Designing a minibinder against a DNA-binding response regulator

The target is a DNA-binding response regulator, or one domain of it: MALRILAVDDEADVLHLLETKLGKAGYEVSTARNGEEGVEKALAERPDIMVVDVMMPKKDGYEVVAEVKGMLGDDAPVIILLTAKGQEQDVIRGLSGGADDYIVKPFSPRELLERIRVALIRRGRISLPRDNAEACGGPDGE

The starting binder: PRRRRRRARIARLIAKKGEFESFMQAVMERARERLAEGEITEEEAEAQLQQYEFFYEDFLDDLREELLD

A model of the two together, with the target as the first chain:
């Protein structure tokens, strides 16, 4: 039942830190070092969430969002963009392109975790009632 | 006996903190190397270092919670 996150950032150290923090929170984490790899893994692995840095060489985070949403439509993961401070035009572009939320850098890893949870709920990807009710119903159709 | 267990726990957390600090120092050194190699700009390096400080502070908060629990 672990949800899967694909983290996309051209900085290996950031990916390691994210992998550690998100893994401690119970997510299965995979990583991509650039936008092209991010799109490829999104299609191949079908993560539940993508956390995508905007500022990447070659293919930036806005292009990643547009391609993933364009190819997967309603099946696309929850996508959260990590954006630079003071780039309001870019935030509007990201949301218009299909991102579910954005976080301005520098961000607290705890804040990232909260934004992920909220976005999953808003997208209806987590509509899990507490275990006490549905656990009694048995596994059929789950 | 309880004092011995608490001292051992504190020693482990101090070591964990030291290990993370050594890792973060290496991370920051790598960012400066990328700047020197021209792989990132000065603004990008400053932003990366600032972001790493937030990860460090988050780690300290996690460590504090472990100490209290």
């Amino acid at each position: 039942m672990a949800l899967r996150i694909l983290a996309v950032d051209d900085e290996a150290d950031v990916l390691h830190l994210l992998e550690t923090k998100l893994g401690k929170a119970g997510y299965e984490v995979s990583t991509a070092r650039n936008g092209e790899e991010g799109v490829e893994k999104a299609l191949a692995e079908r993560p539940d969430i993508m956390v995508v840095d905007v500022m990447m060489p070659k293919k930036d985070g806005y292009e990643v969002v547009a391609e993933v949403k364009g190819m997967l439509g309603d099946d696309a993961p929850v996508i959260i963009l990590l954006t630079a401070k003071g780039q309001e035009q870019d935030v509007i572009r990201g949301l218009s392109g299909g991102a579910d939320d954005y976080i301005v850098k520098p961000f607290s890893p705890r804040e990232l975790l909260e934004r992920i949870r909220v976005a999953l709920i808003r997208r209806g990807r987590i509509s899990l009632p507490r275990d006490n009710a549905e656990a009694c119903g048995g596994p059929d159709g789950e | 006996p309880r004092r011995r267990r608490r001292r051992a726990r504190i020693a482990r957390l101090i070591a964990k903190k030291g290990e993370f600090e050594s890792f973060m120092q290496a991370v920051m050194e790598r960012a400066r190397e990328r700047l020197a190699e021209g792989e990132i700009t000065e603004e990008e390096a400053e932003a990366q270092l600032q972001q790493y400080e937030f990860f460090y502070e988050d780690f300290l908060d996690d460590l504090r919670e472990e100490l209290l629990d």

Every structure here, and every verdict on what a mutation does to binding, is computed rather than measured.

What does F55Y, written here as F55→Y, do to the starting binder when paired with E65→R? Computed binding goes down sharply. Both sites are on the binder's second helix, where F55 rests against target L17, L18, F107 and P109, and E65 forms a salt bridge with target R110. The mutant has no reliable modelled position, so either the hydroxyl in a greasy patch or the reversed charge could be responsible. The starting design remains the baseline, the best design so far.

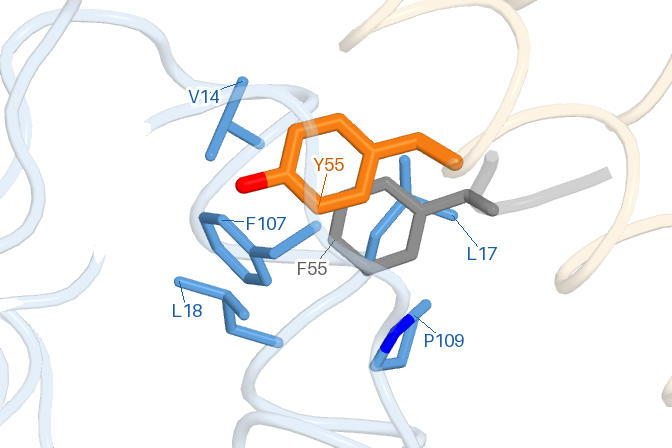
Binder F55→Y near target L17, L18, F107 and P109, with the old side chain gray, the new one orange and target residues blue. Each close-up shows one of several predicted models, with close polar atoms joined by dashes; some don't hold up in repeat predictions, and the text doesn't count them.

How does V27→A/Q48→R fare? It is predicted to stabilize the complex. On the binder's first helix, A27 still touches target D13, as the valine did, and binder F23 now reaches D13 too. On the second helix, Q48 only grazed target E11, whereas R48 lies against it and forms salt bridges with target D10 and E11. A positive charge plausibly suits this acidic spot, though the smaller alanine may also contribute. Both mutations enter the baseline.

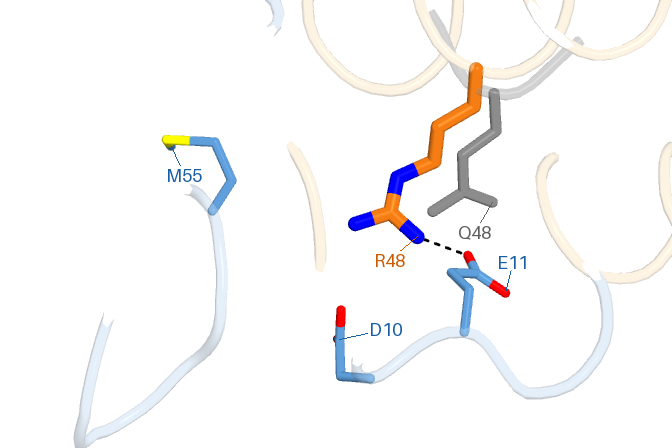
Binder Q48→R with target D10, E11 and M55.

What about F54→I/F55→L? By the model, this mutant is far less likely to bind. Binder position 54 keeps target P106 but trades F107 for S108, while position 55 keeps target L17 and P109 and loses L18 and F107. The salt bridge from binder E66 to target K24 also goes. Both replacements are hydrophobic, so the trouble may be shape: neither reaches target F107 as the rings did. The baseline is unchanged.

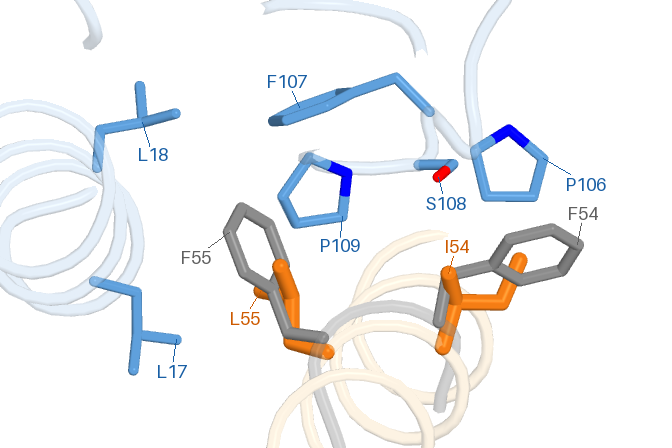
Binder F54→I/F55→L with target L17, L18 and P106 through P109.

Does R30→N/E44→V make a difference? Computed binding stays about level. On the binder's first helix, the salt bridge from R30 to target D13 becomes a hydrogen bond from N30, and position 44 has no lasting target contact either way. A neutral polar partner seems adequate for D13 here. Neither mutation is kept.

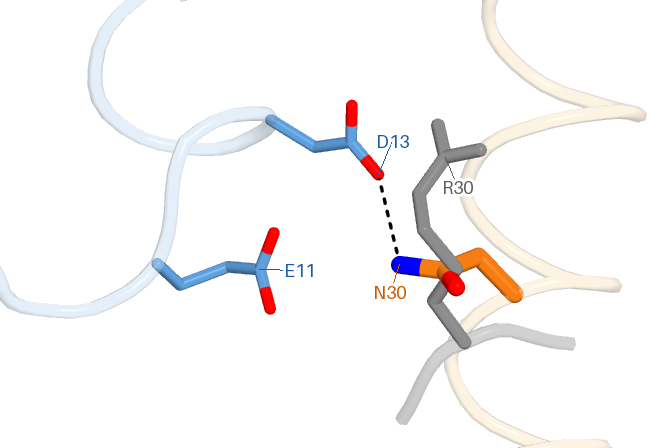
Binder R30→N beside target E11 and D13.

What happens with F55→Y/E65→V? The complex is predicted to be strongly destabilized. Binder Y55 holds on to target L17 and P109 but loses L18 and F107, and V65 gives up the salt bridge to target R110. Tyrosine has now appeared in two poor mutants, but both also remove binder E65, so the causes cannot be separated. The baseline stands.

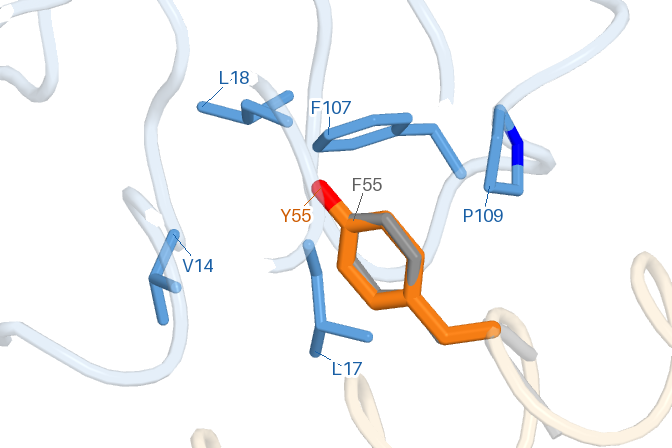
Binder F55→Y with target V14, L17, L18, F107 and P109.

And D58→L/D62→W? Computed binding falls steeply. These aspartates on the binder's second helix face a basic patch: both pair with target K21 and R110, while D58 also touches target P109 and D62 reaches target K24. The mutant cannot be placed with confidence, probably because hydrophobic side chains leave those positive charges without partners. It is set aside.

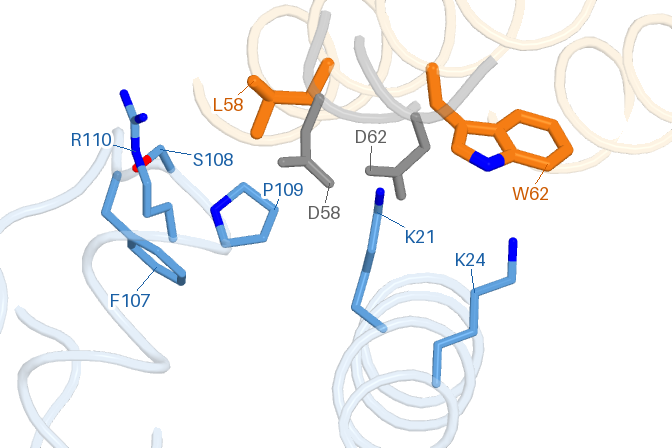
Binder D58→L/D62→W with target K21, K24, P109 and R110.

Where does A27→N/Q51→S lead? To a design the model finds much less likely to bind. In the baseline, binder A27 sits against target D13, and binder Q51 lies on target P106 and F107, hydrogen bonding to the F107 backbone. No dependable arrangement emerges for the mutant. Serine may be too short to cover that loop, or asparagine may crowd D13. Neither is adopted.

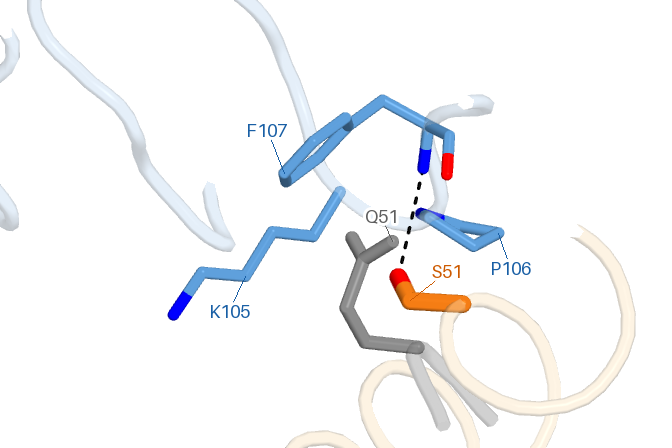
Binder Q51→S beside target K105, P106 and F107.

What is the effect of R48→H/Q51→I? Predicted binding hardly moves. Binder H48 loses the salt bridges to target D10 and E11 and only brushes E11 and V14. Binder I51 gives up the backbone hydrogen bond but lies along target K105, P106 and F107, while binder D62 and E65 let go of target R110. Hydrophobic contact with the loop may offset the lost charge pairs. The baseline is retained.

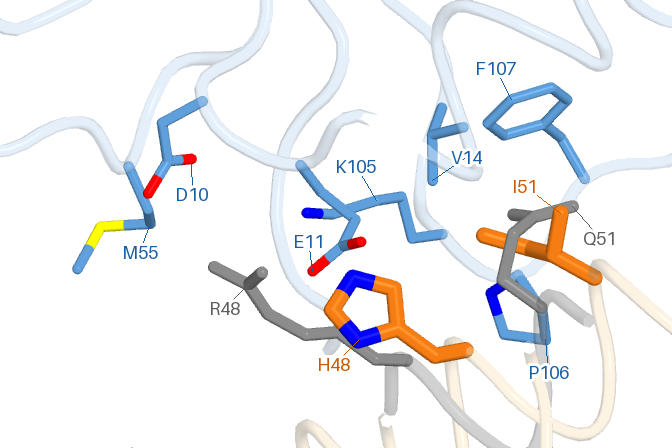
Binder R48→H/Q51→I with target D10, E11, V14, K105, P106 and F107.

How about D58→V/E65→D? Computed binding goes down by a wide margin. Binder V58 still touches target P109 but cannot pair with K21 or R110. Binder D65 keeps its charge yet makes no stable contact, perhaps for lack of reach, and binder D62 loses target R110 as well. New contacts appear at binder E44, A47 and R48, but apparently do not make up for the weakened hold on the basic patch. The mutant is dropped.

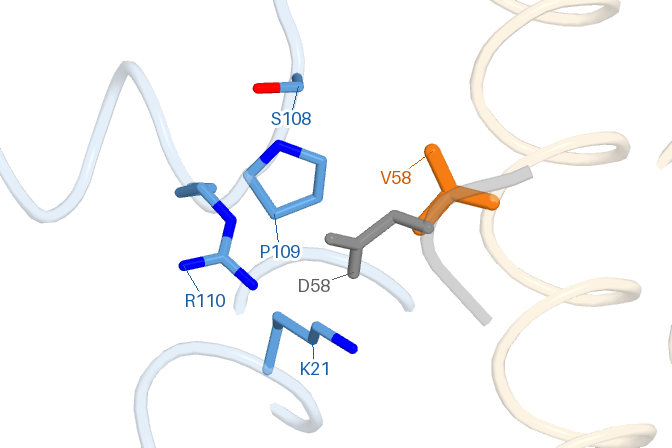
Binder D58→V with target K21, S108, P109 and R110.

What comes of F23→M/E65→L? A large destabilization is predicted. On the binder's first helix, M23 keeps the phenylalanine's contacts with target H16 and L17 but misses D13. Binder L65 cannot pair with target R110, and binder E66 parts from target K24. The loss could come from the missing ring, the missing charge pairs, or both. Nothing is carried forward.

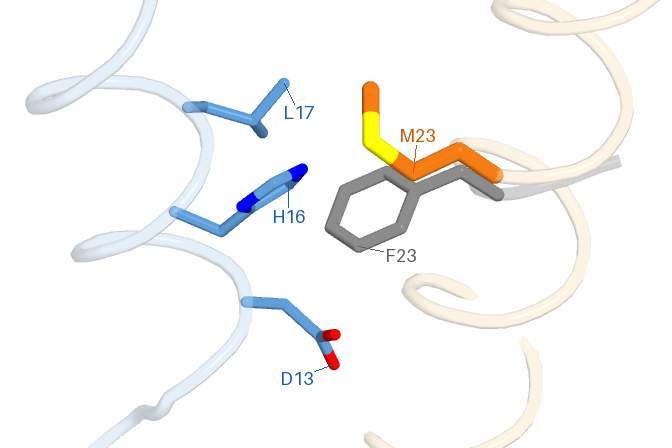
Binder F23→M with target D13, H16 and L17.

Does E43→R/D62→Y shift the prediction? Yes, this mutant is less likely to bind, by the model. Binder R43 finds a hydrogen bond to the backbone of target K85, where the glutamate had no regular contact. Binder Y62, however, only skims target K24, giving up the salt bridges to K21, K24 and R110, and binder E66 loses K24 too. The lost charge pairing likely outweighs the new bond, and the baseline holds.

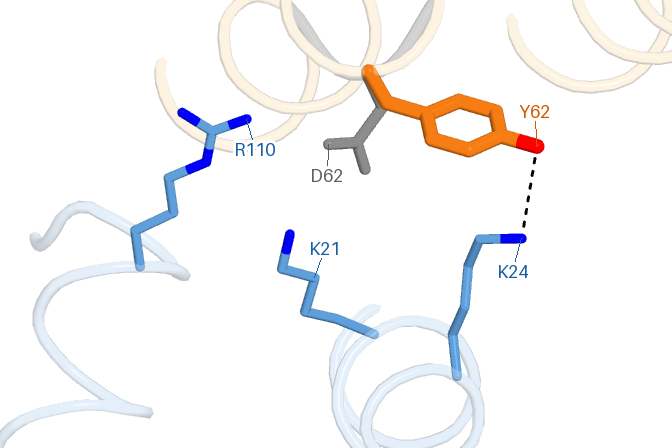
Binder D62→Y with target K21, K24 and R110.

What does A47→M/Q51→L do? Computed binding goes up. Binder A47 had no persistent contact, but the longer methionine reaches target K105, whose hydrocarbon stem can accept a nonpolar neighbor. Binder L51 stays on target P106 and F107 without the glutamine's hydrogen bond, and binder F55 slips off target L18. More hydrophobic cover on this loop is a plausible reason for the gain, though neither mutation is tested alone. Both join the baseline.

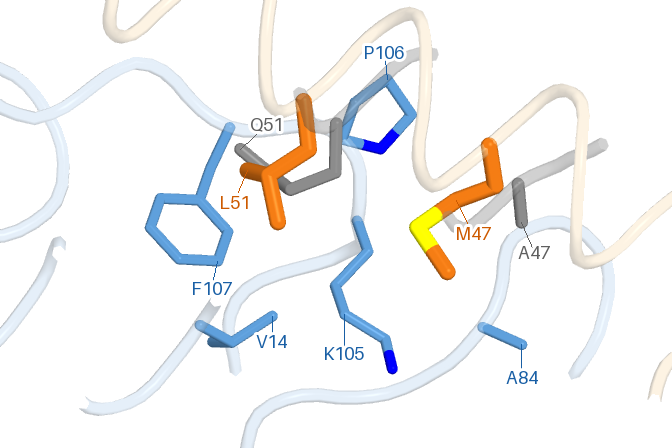
Binder A47→M/Q51→L with target A84, K105, P106 and F107.

How does L51→Q/D61→Q compare? The model finds it about as likely to bind as the baseline. Binder Q51 restores the hydrogen bond to the target F107 backbone, and Q61 touches target R110, where the aspartate had no settled contact. Binder Y52 gains target E11 and D13, and binder F55 regains L18, but binder R34 loses its salt bridge to E11. Leucine thus seems dispensable at 51 in this combination. The baseline keeps L51 and D61.

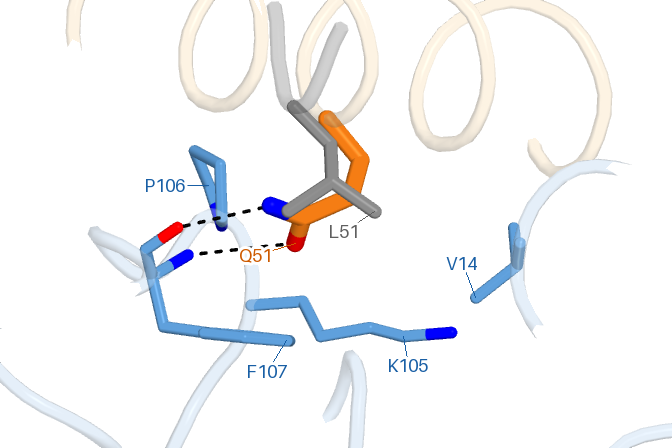
Binder L51→Q with target V14, K105, P106 and F107.

What follows from F54→W/D58→N? The predicted complex is severely destabilized. In the baseline, binder F54 covers target P106, F107 and S108, while binder D58 pairs with target K21 and touches P109. The model gives no trustworthy placement for the mutant. Tryptophan may be too bulky for the loop, and asparagine keeps aspartate's size without its charge. Both are discarded.

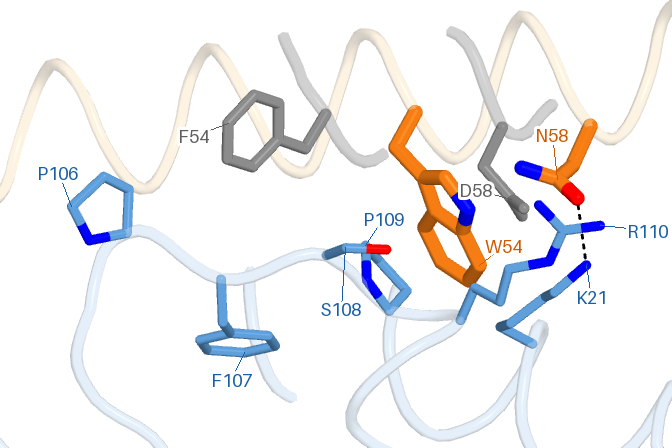
Binder F54→W/D58→N with target K21 and P106 through R110.

And A27→K/D58→W? Computed binding drops heavily, and there is no well-defined complex to inspect. Lysine might seem a natural partner for target D13, but binder A27 already touches that residue and may leave little room. Tryptophan at binder 58 removes the salt bridge to target K21 and adds bulk beside P109. Either could explain the result, and the baseline stays.

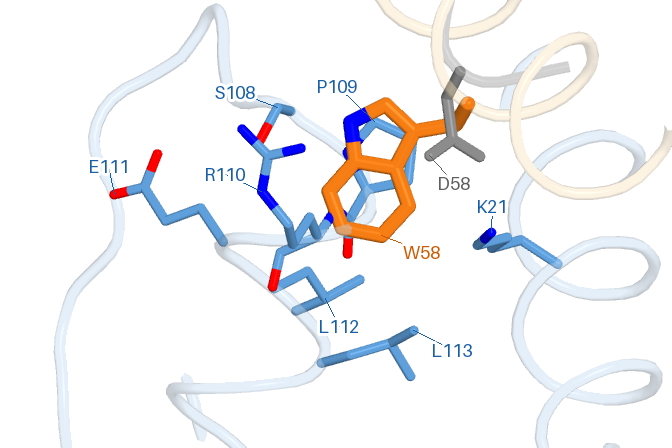
Binder D58→W, laid onto the earlier design's pose, with target K21, P109 and R110.

What does the model make of M47→R/L51→Q? The mutant is less likely to bind. Binder R47 leaves target K105 and just grazes A84, while Q51 recovers its hydrogen bond to the target F107 backbone. Since L51→Q was tolerated alongside D61→Q, suspicion falls on the arginine, which replaces a nonpolar contact with a like charge near target K105. The baseline keeps M47 and L51.

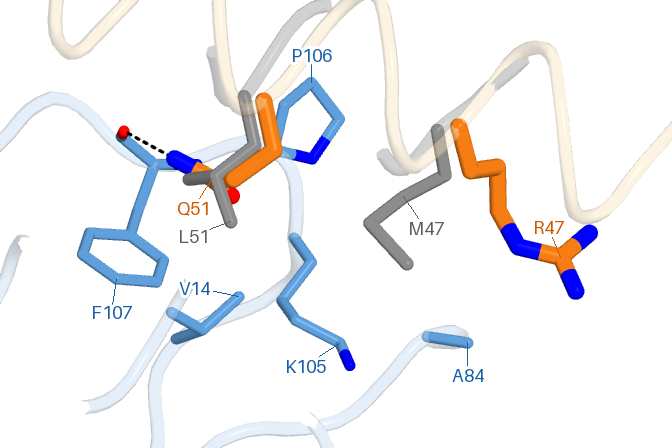
Binder M47→R/L51→Q with target A84, K105, P106 and F107.

How does A27→M/R48→G turn out? Computed binding goes down greatly. Binder M27 touches target L17 as well as D13, but G48 loses both the close contact and the salt bridge with target E11. Histidine at 48 was tolerated without that bridge alongside Q51→I, so the contacts alone may not explain the drop. Glycine may loosen the helix, or methionine may crowd the interface. Neither is kept.

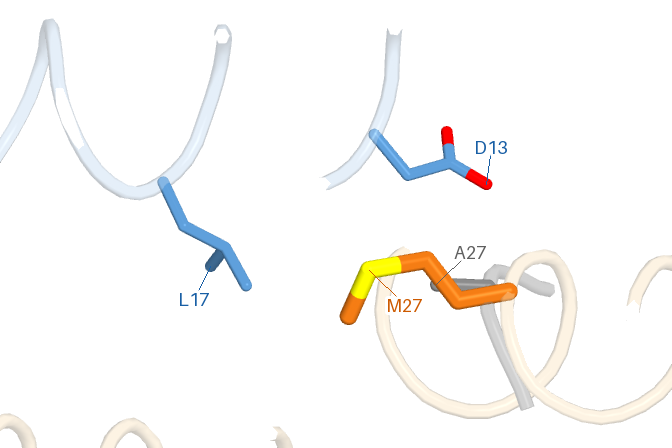
Binder A27→M with target D13 and L17.

The best design overall carries V27→A/A47→M/Q48→R/Q51→L. It is predicted to bind far better than the starting design, with a confidently modelled interface.

Its sequence: PRRRRRRARIARLIAKKGEFESFMQAAMERARERLAEGEITEEEAEMRLQLYEFFYEDFLDDLREELLD

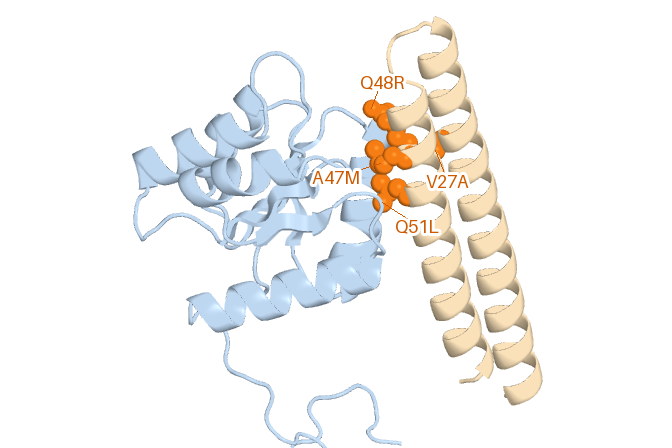
The whole final complex, with the target pale blue, the binder pale orange and side chains that differ from the start as orange spheres.

What does this target want from a binder? The predictions favor a hydrophobic center with complementary charges on either side, although mutations always came in pairs, so single-position preferences are inferences. Binder F20, F23, M24, Y52 and F55 gather around target L17, and F54 and F55 together cover the stretch from target P106 to P109. Phenylalanine is favored at 23, 54 and 55. Methionine at binder 47 suits target K105, and position 51 accepts leucine, isoleucine or glutamine against target P106 and F107.

On the acidic side, the predictions favor binder R34 and R48 facing target E11, arginine or asparagine at 30 for target D13, and a small residue at 27. On the basic side, they favor binder D58 and D62 for target K21, and E66 for target K24. Binder E65 is also worth keeping: every mutant that replaced it fared much worse, although its salt bridge to target R110 is absent from the final model. The changes to avoid, by these predictions, are removing the negative charge at 58 or 62, swapping out the central phenylalanines, enlarging position 27, and placing arginine at 47, glycine at 48 or serine at 51.